The target was ribosome-binding factor A from Myxococcota.

Target sequence: MGASGAGRDKRIAERIRADVMDLLLRGAIRDPDVQGAVVSAVDVTNDLSVARVWLRALEGDVDAARRKRLVSAMKRAGGFIRRELGRTLQVRRVPELRFEWDEGADRAARVEALLDEIAIEQRARKEDGQS

Starting minibinder: SLEIIKKILDFIIDFLIKILEELVKIYKYLEKEEEEGGEGGEEKKEIVKKIINAVSVIIYYLIYLLKKLENIEDEIERAANQ

Here is the predicted structure of the unmutated complex.
């Protein structure tokens, strides 16, 4: 197909995100510390040698210890995950997986919570005045 | 270097979130003042709300840029190891 490298990178990144998410949802990764893990995004280098897998937790606000356990568990499962990706990806070589906590998602969630505070208060105020 | 730029972006993002927190407090204060019969509070609230929205957009953009910068760093690291 004639897609540019950037377009192919995005397709492969989304495929990895979906496949890793599928492994998590099916319970294929046996380490209990991956329970509740969510893949928020995947970024792949242009030559497809490295894939950065951004992680967060389903339950939302988790402490630093839980974050470390989740990332460590995903790293321990990295070989298994990479092998499973080899079965589903149509590439010559499966990227090296790098798992990291998605701090950007935490920051975005904080901003959204702050905006909700003023939106929620505005909605409540309108309801009181319209009895 | 990219490390320094990343540290600066991290600081700026966290600083802007703290500013956003303070702006929300100001907005809530203006709402309370308006409930107590203060006039002109509605106009001030709208100005503060516009600033809150602008700061929020800037924060989202900087989060996006920081992620892109990390992708560029991965590319540079890969090239240096070849």

All structures and outcomes here were computed, not measured.

Round 1 set glutamate 70 to threonine, in the binder's second helix, against the starting design, and the advantage in predicted binding went to the variant. Glu70 had rested on the target's Trp54, close to the like-charged Glu100. Thr70 kept the Trp54 contact and added the target's Arg52, probably gaining by shedding that repulsion. This design became the baseline.

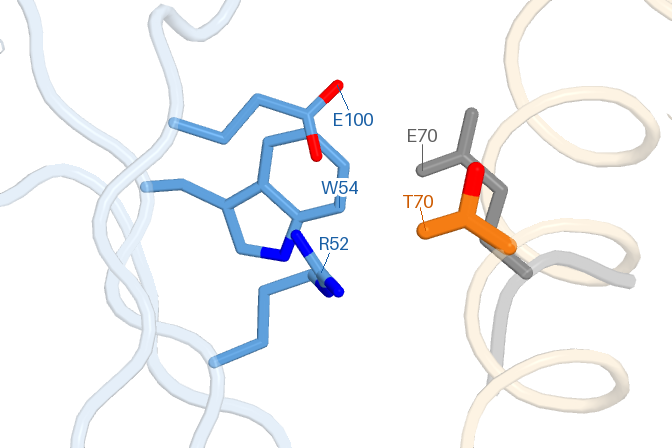
Glutamate 70 to threonine near the target's Arg52, Trp54 and Glu100, with the old side chain gray, the new one orange and target residues blue. Here and below, any dashes link polar atoms that lie close in one sampled model; the text counts only contacts that most of the models share.

Round 2 swapped isoleucine 13 to asparagine, serine 56 to aspartate and glutamate 77 to phenylalanine, and predicted affinity fell sharply. The variant could not be placed reliably on the target. In the baseline, Ile13 lay against the target's Arg107, Ser56 touched Leu115 and Glu77 paired with Arg98. A charge beside a leucine could be costly, but no swap was isolated.

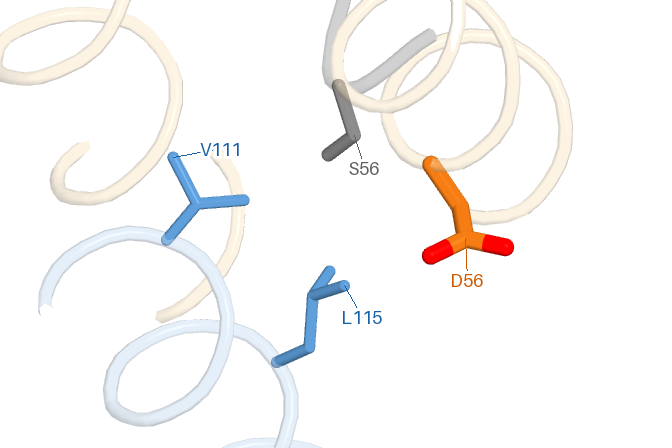
Serine 56 to aspartate, overlaid on the earlier pose, with the target's Val111 and Leu115.

Round 3 changed aspartate 10 to glutamate and arginine 78 to tyrosine, and the modelled hold was firmer than the baseline's. In the first helix, position 10 traded its salt bridge with the target's Arg107 for simple packing. Position 78 gave up a bridge to the target's Asp47 and settled against Ser49, Val50 and Glu96. The ring's broad surface may have helped, though the swaps came together. Both were carried forward.

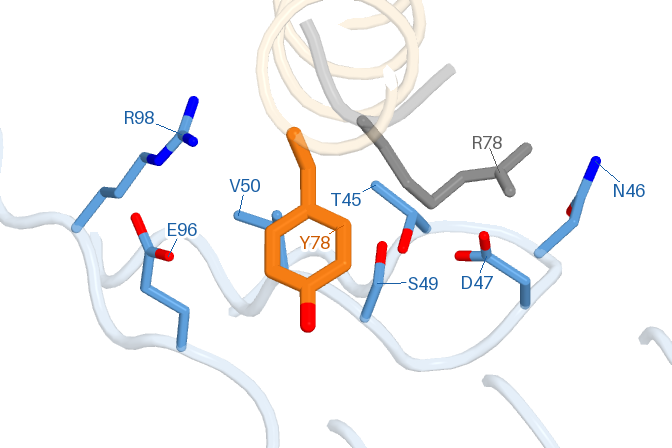
Arginine 78 to tyrosine among the target's Asp47, Ser49, Val50 and Glu96.

With glutamate 75 to leucine in round 4, the binder was expected to bind about as strongly. Glu75 had touched the target's Thr45 and sat near the like-charged Asp47, while leucine packed against both. Removing the repulsion apparently did too little, and the baseline stayed.

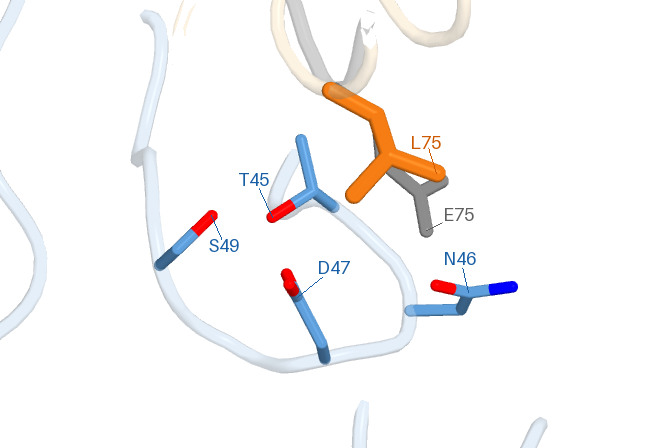
Glutamate 75 to leucine beside the target's Thr45 and Asp47.

Round 5 put glutamate 46 to valine, aspartate 74 to glutamate and glutamate 75 to arginine up against the baseline, which kept a large predicted advantage. The longer Glu74 still bridged to the target's Arg52 but lost Arg98 and Val50, suggesting that length mattered here. Arg75 let go of the target's Thr45 without finding another partner, and position 46 had no lasting contact in either form.

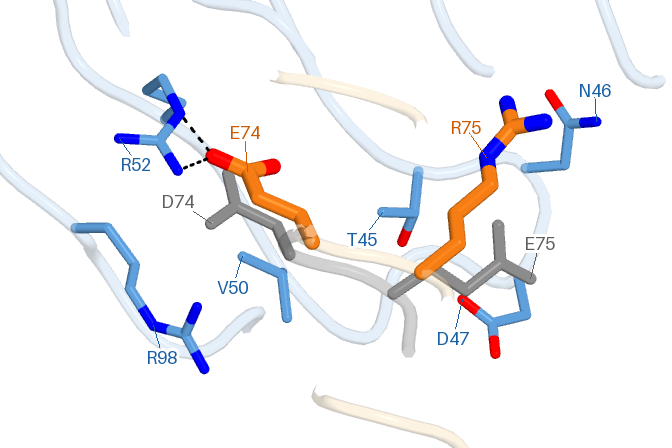
Aspartate 74 to glutamate and glutamate 75 to arginine near the target's Thr45, Asp47, Val50, Arg52 and Arg98.

After glutamate 21 to glutamine, glutamate 46 to leucine and tyrosine 78 to leucine in round 6, computed affinity decreased. Gln21 stayed on the target's Leu114 but lost the salt bridge to Arg110. Leu78 left the tyrosine's patch for the target's Thr45 and Asp47, and position 46 remained unengaged. Either loss could have contributed, and the swaps were dropped.

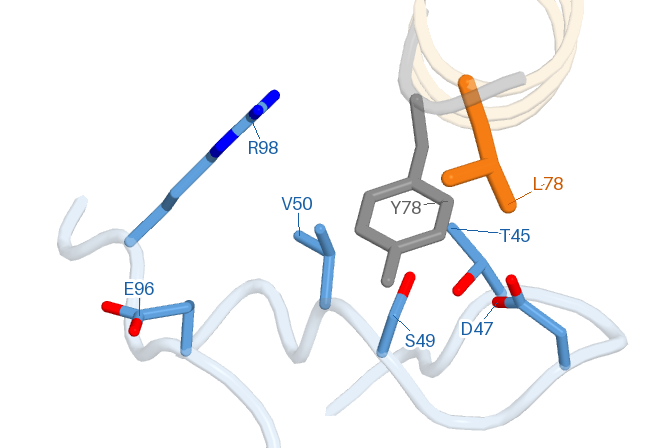
Tyrosine 78 to leucine with the target's Thr45, Asp47, Ser49, Val50 and Glu96.

Round 7 tried tyrosine 27 to leucine, and the predicted hold was neither firmer nor looser than the baseline's. Leucine preserved the packing on the target's Ile118 without the hydrogen bond to Gln122, so that bond seemed dispensable. The baseline kept its tyrosine.

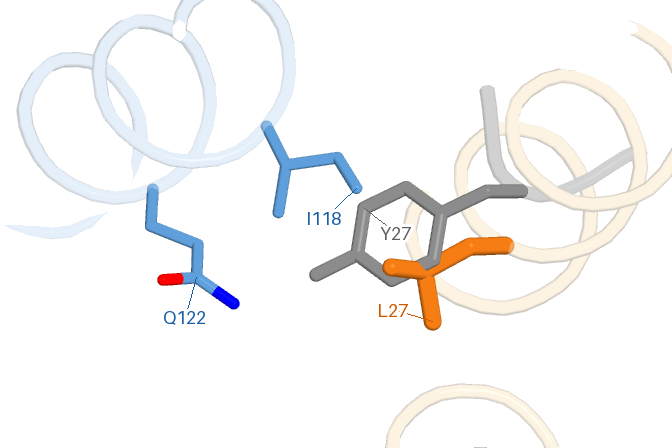
Tyrosine 27 to leucine beside the target's Ile118 and Gln122.

Edited by glutamate 75 to phenylalanine in round 8, the binder was predicted to bind roughly as well as before. Like leucine, the ring replaced a repulsive charge with packing on the target's Thr45 and Asp47. This polar loop seemed to tolerate hydrophobic bulk without rewarding it, and the swap was not kept.

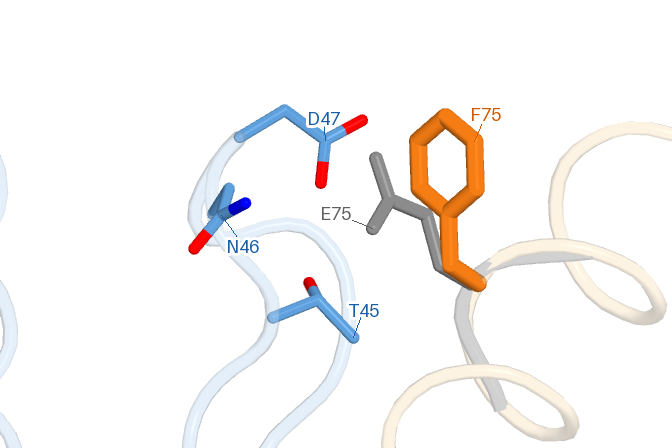
Glutamate 75 to phenylalanine against the target's Thr45, Asn46 and Asp47.

Round 9 compared glutamate 21 to glutamine, tyrosine 27 to lysine and glutamate 35 to methionine with the baseline, and the predicted advantage lay heavily with the baseline. No dependable bound structure emerged. The swaps removed acids that had paired with the target's Arg110 and Arg125 and put a charge where tyrosine had met Ile118. Any of these could have weakened the first helix's grip.

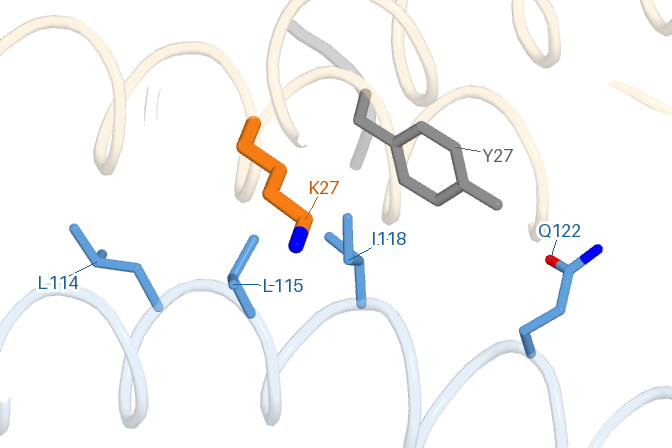
Tyrosine 27 to lysine, overlaid on the earlier pose, near the target's Leu114, Leu115, Ile118 and Gln122.

As a result of tyrosine 27 to leucine, glutamate 31 to aspartate and aspartate 74 to tyrosine in round 10, modelled affinity dropped steeply. Leu27 again touched the target's Ile118 and had been harmless alone, which pointed to the other swaps. Asp31 lost the bridge to the target's Arg125 and sat near the like-charged Glu121. Tyr74 packed on the target's Arg52 and hydrogen-bonded to Glu100, but forfeited the bridges to Arg52 and Arg98.

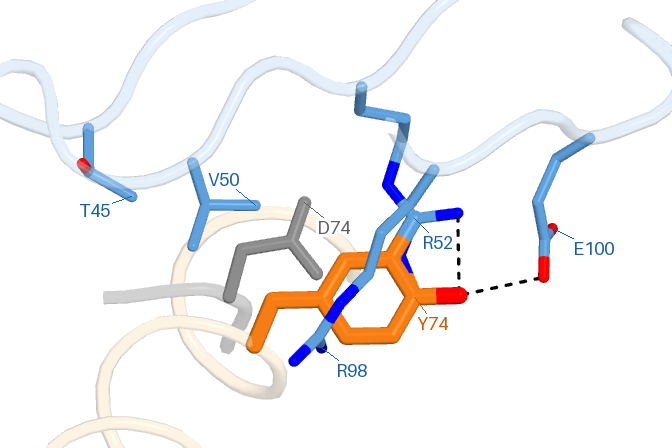
Aspartate 74 to tyrosine among the target's Val50, Arg52, Arg98 and Glu100.

Round 11 combined glutamate 35 to lysine, glutamate 75 to arginine and glutamate 77 to aspartate, and the predicted hold was firmer than the baseline's. Lys35 released the target's Arg125, while Asp77 preserved the bridge to Arg98. Arg75 lay along the target's loop from Thr45 to Asp47, hydrogen-bonding to Asn46 and turning repulsion from Asp47 into a salt bridge. That plausibly helped, though it was not isolated, and the same arginine had found no partner alongside Glu74 in round 5. All three swaps entered the baseline.

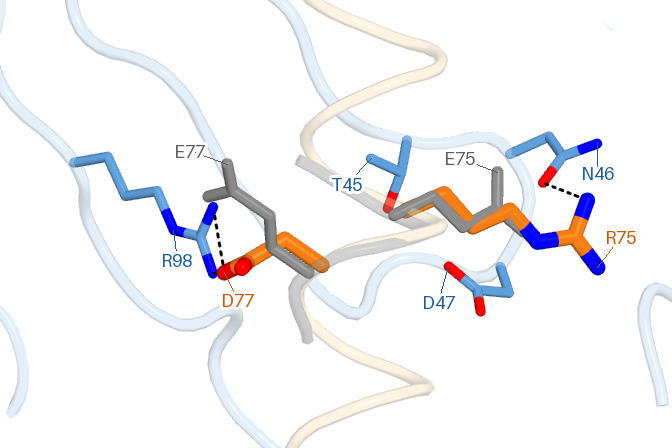
Glutamate 75 to arginine and glutamate 77 to aspartate with the target's Thr45, Asn46, Asp47 and Arg98.

With glutamate 73 to tyrosine in round 12, the binder was expected to bind far less strongly. Its placement became uncertain, although Glu73 had made no persistent contact with the target. The contacts did not explain this result.

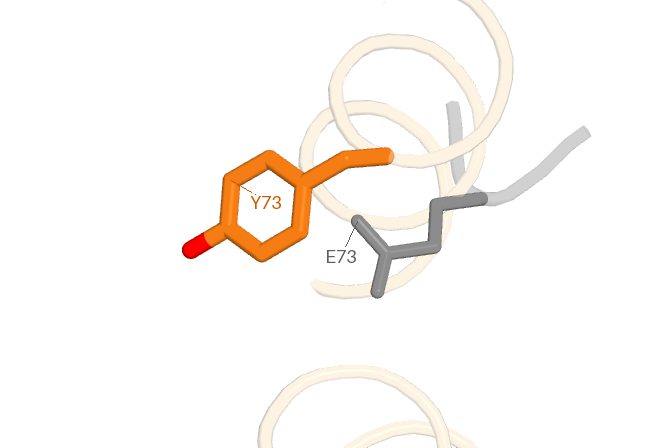
Glutamate 73 to tyrosine, overlaid on the earlier pose, with no target residue near enough to draw.

Round 13 matched lysine 45 to arginine and valine 57 to alanine against the baseline, and predicted binding was about tied. Lys45 had been near the target's like-charged Arg125, whereas Arg45 hydrogen-bonded to Gln122, seemingly for little gain. Position 57 engaged the target in neither form, and the baseline stood.

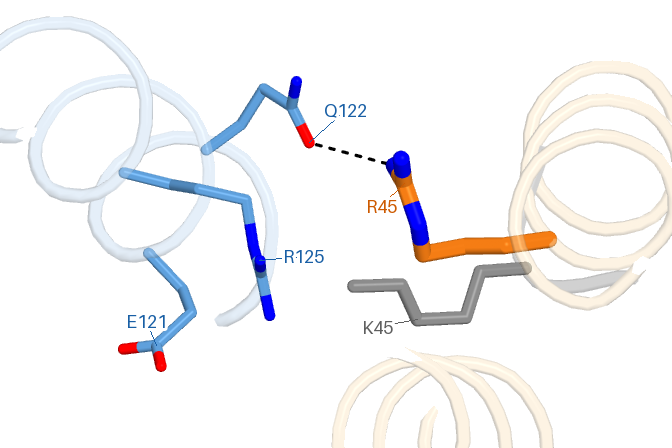
Lysine 45 to arginine near the target's Glu121, Gln122 and Arg125.

Following aspartate 74 to arginine in round 14, computed affinity fell a long way. Asp74 had touched the target's Val50 and bridged Arg52 and Arg98. Arginine reached the target's Glu100 instead but brought positive charge against Arg52, and the binder's Asn71 lost its contacts with Val44 and Thr45. This lone swap was the clearest evidence that the site favored an acid.

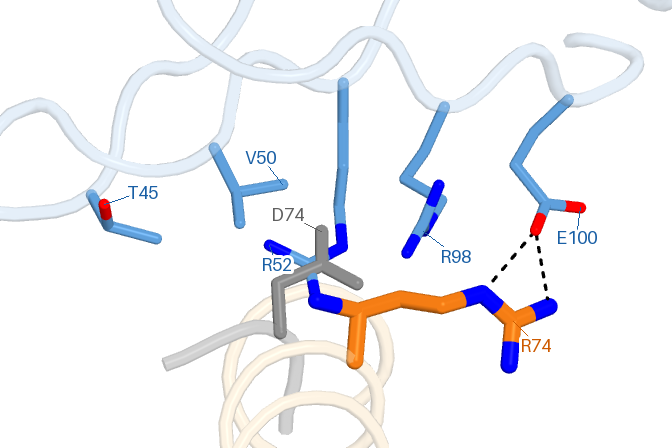
Aspartate 74 to arginine with the target's Val50, Arg52, Arg98 and Glu100.

Round 15 trimmed isoleucine 52 to alanine and serine 56 to alanine, and the modelled hold was much looser than the baseline's. No trustworthy binding arrangement was found. These residues had met the target's Ile118 and Leu115 respectively, so smaller side chains may have left the hydrophobic contact underfilled, though their effects were not separated.

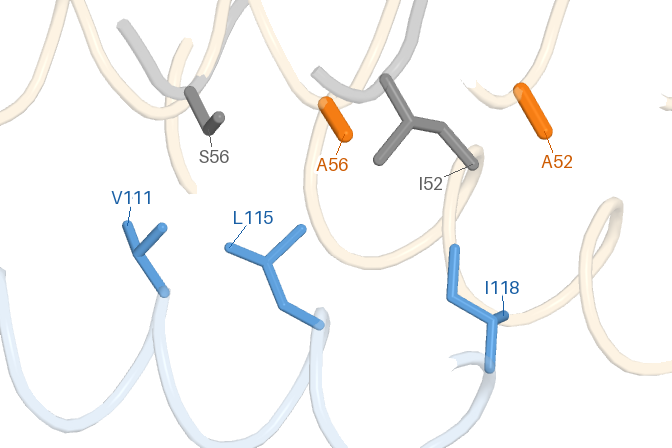
Isoleucine 52 to alanine and serine 56 to alanine, overlaid on the earlier pose, facing the target's Val111, Leu115 and Ile118.

Given lysine 49 to leucine in round 16, the binder was predicted to bind about as strongly. Lys49 had only grazed the target's Gln122, while leucine packed on Ile118. The binder's Tyr27, Val24 and Ile52 already covered that residue, perhaps leaving little to gain, and the swap was not kept.

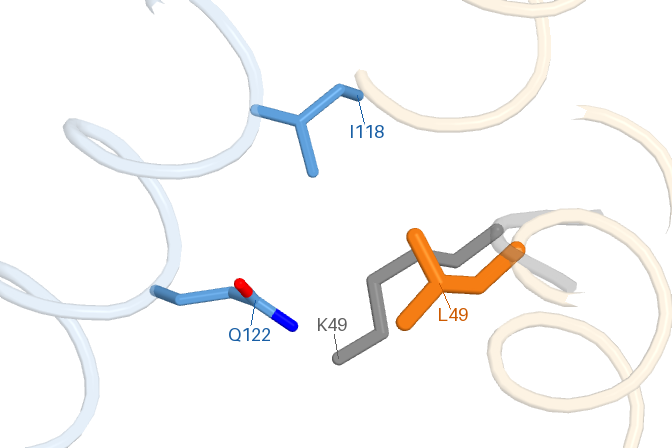
Lysine 49 to leucine beside the target's Ile118 and Gln122.

The best design overall came from round 11 and carried Glu10, Lys35, Thr70, Arg75, Asp77 and Tyr78. It was predicted to bind far better than the start, with a confidently modelled interface.

Final sequence: SLEIIKKILEFIIDFLIKILEELVKIYKYLEKEEKEGGEGGEEKKEIVKKIINAVSVIIYYLIYLLKKLTNIEDRIDYAANQ

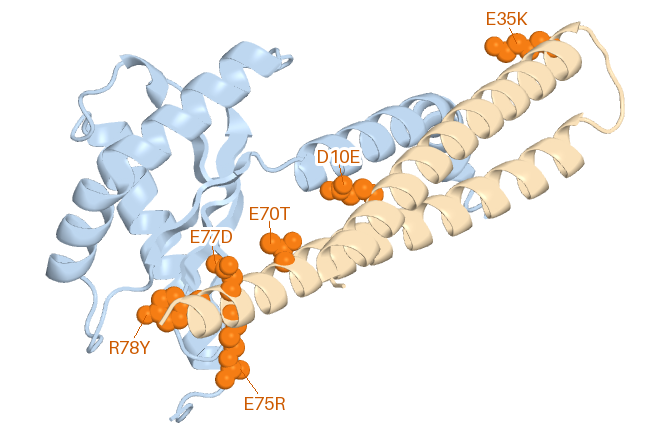
The final complex, with the target pale blue, the binder pale orange and side chains changed from the start as orange spheres.

Along the target's helix, the predictions favored hydrophobic cover for Val111, Leu114 and Ile118, supplied by binder positions 17, 20, 24, 27, 52, 59 and 60, with Ser56 against Leu115. The binder's Asp14, Glu21 and Lys28 flanked this strip, pairing with the target's Arg107, Arg110 and Glu117. Variants that shrank or charged the strip's residues fared badly, always in combination with other swaps.

At the target's strands and loop, the predictions favored a small neutral residue at binder position 70 against Trp54, aspartate at 74 for Arg52 and Arg98, and an acid at 77 for Arg98. The preferred designs also placed an aromatic ring at 78 over Val50 and, in the best, arginine at 75 toward Asp47. The changes to avoid were a longer or positive side chain at 74 and, for unexplained reasons, tyrosine at 73. Extra hydrophobic contact at 49 or 75 brought no predicted benefit.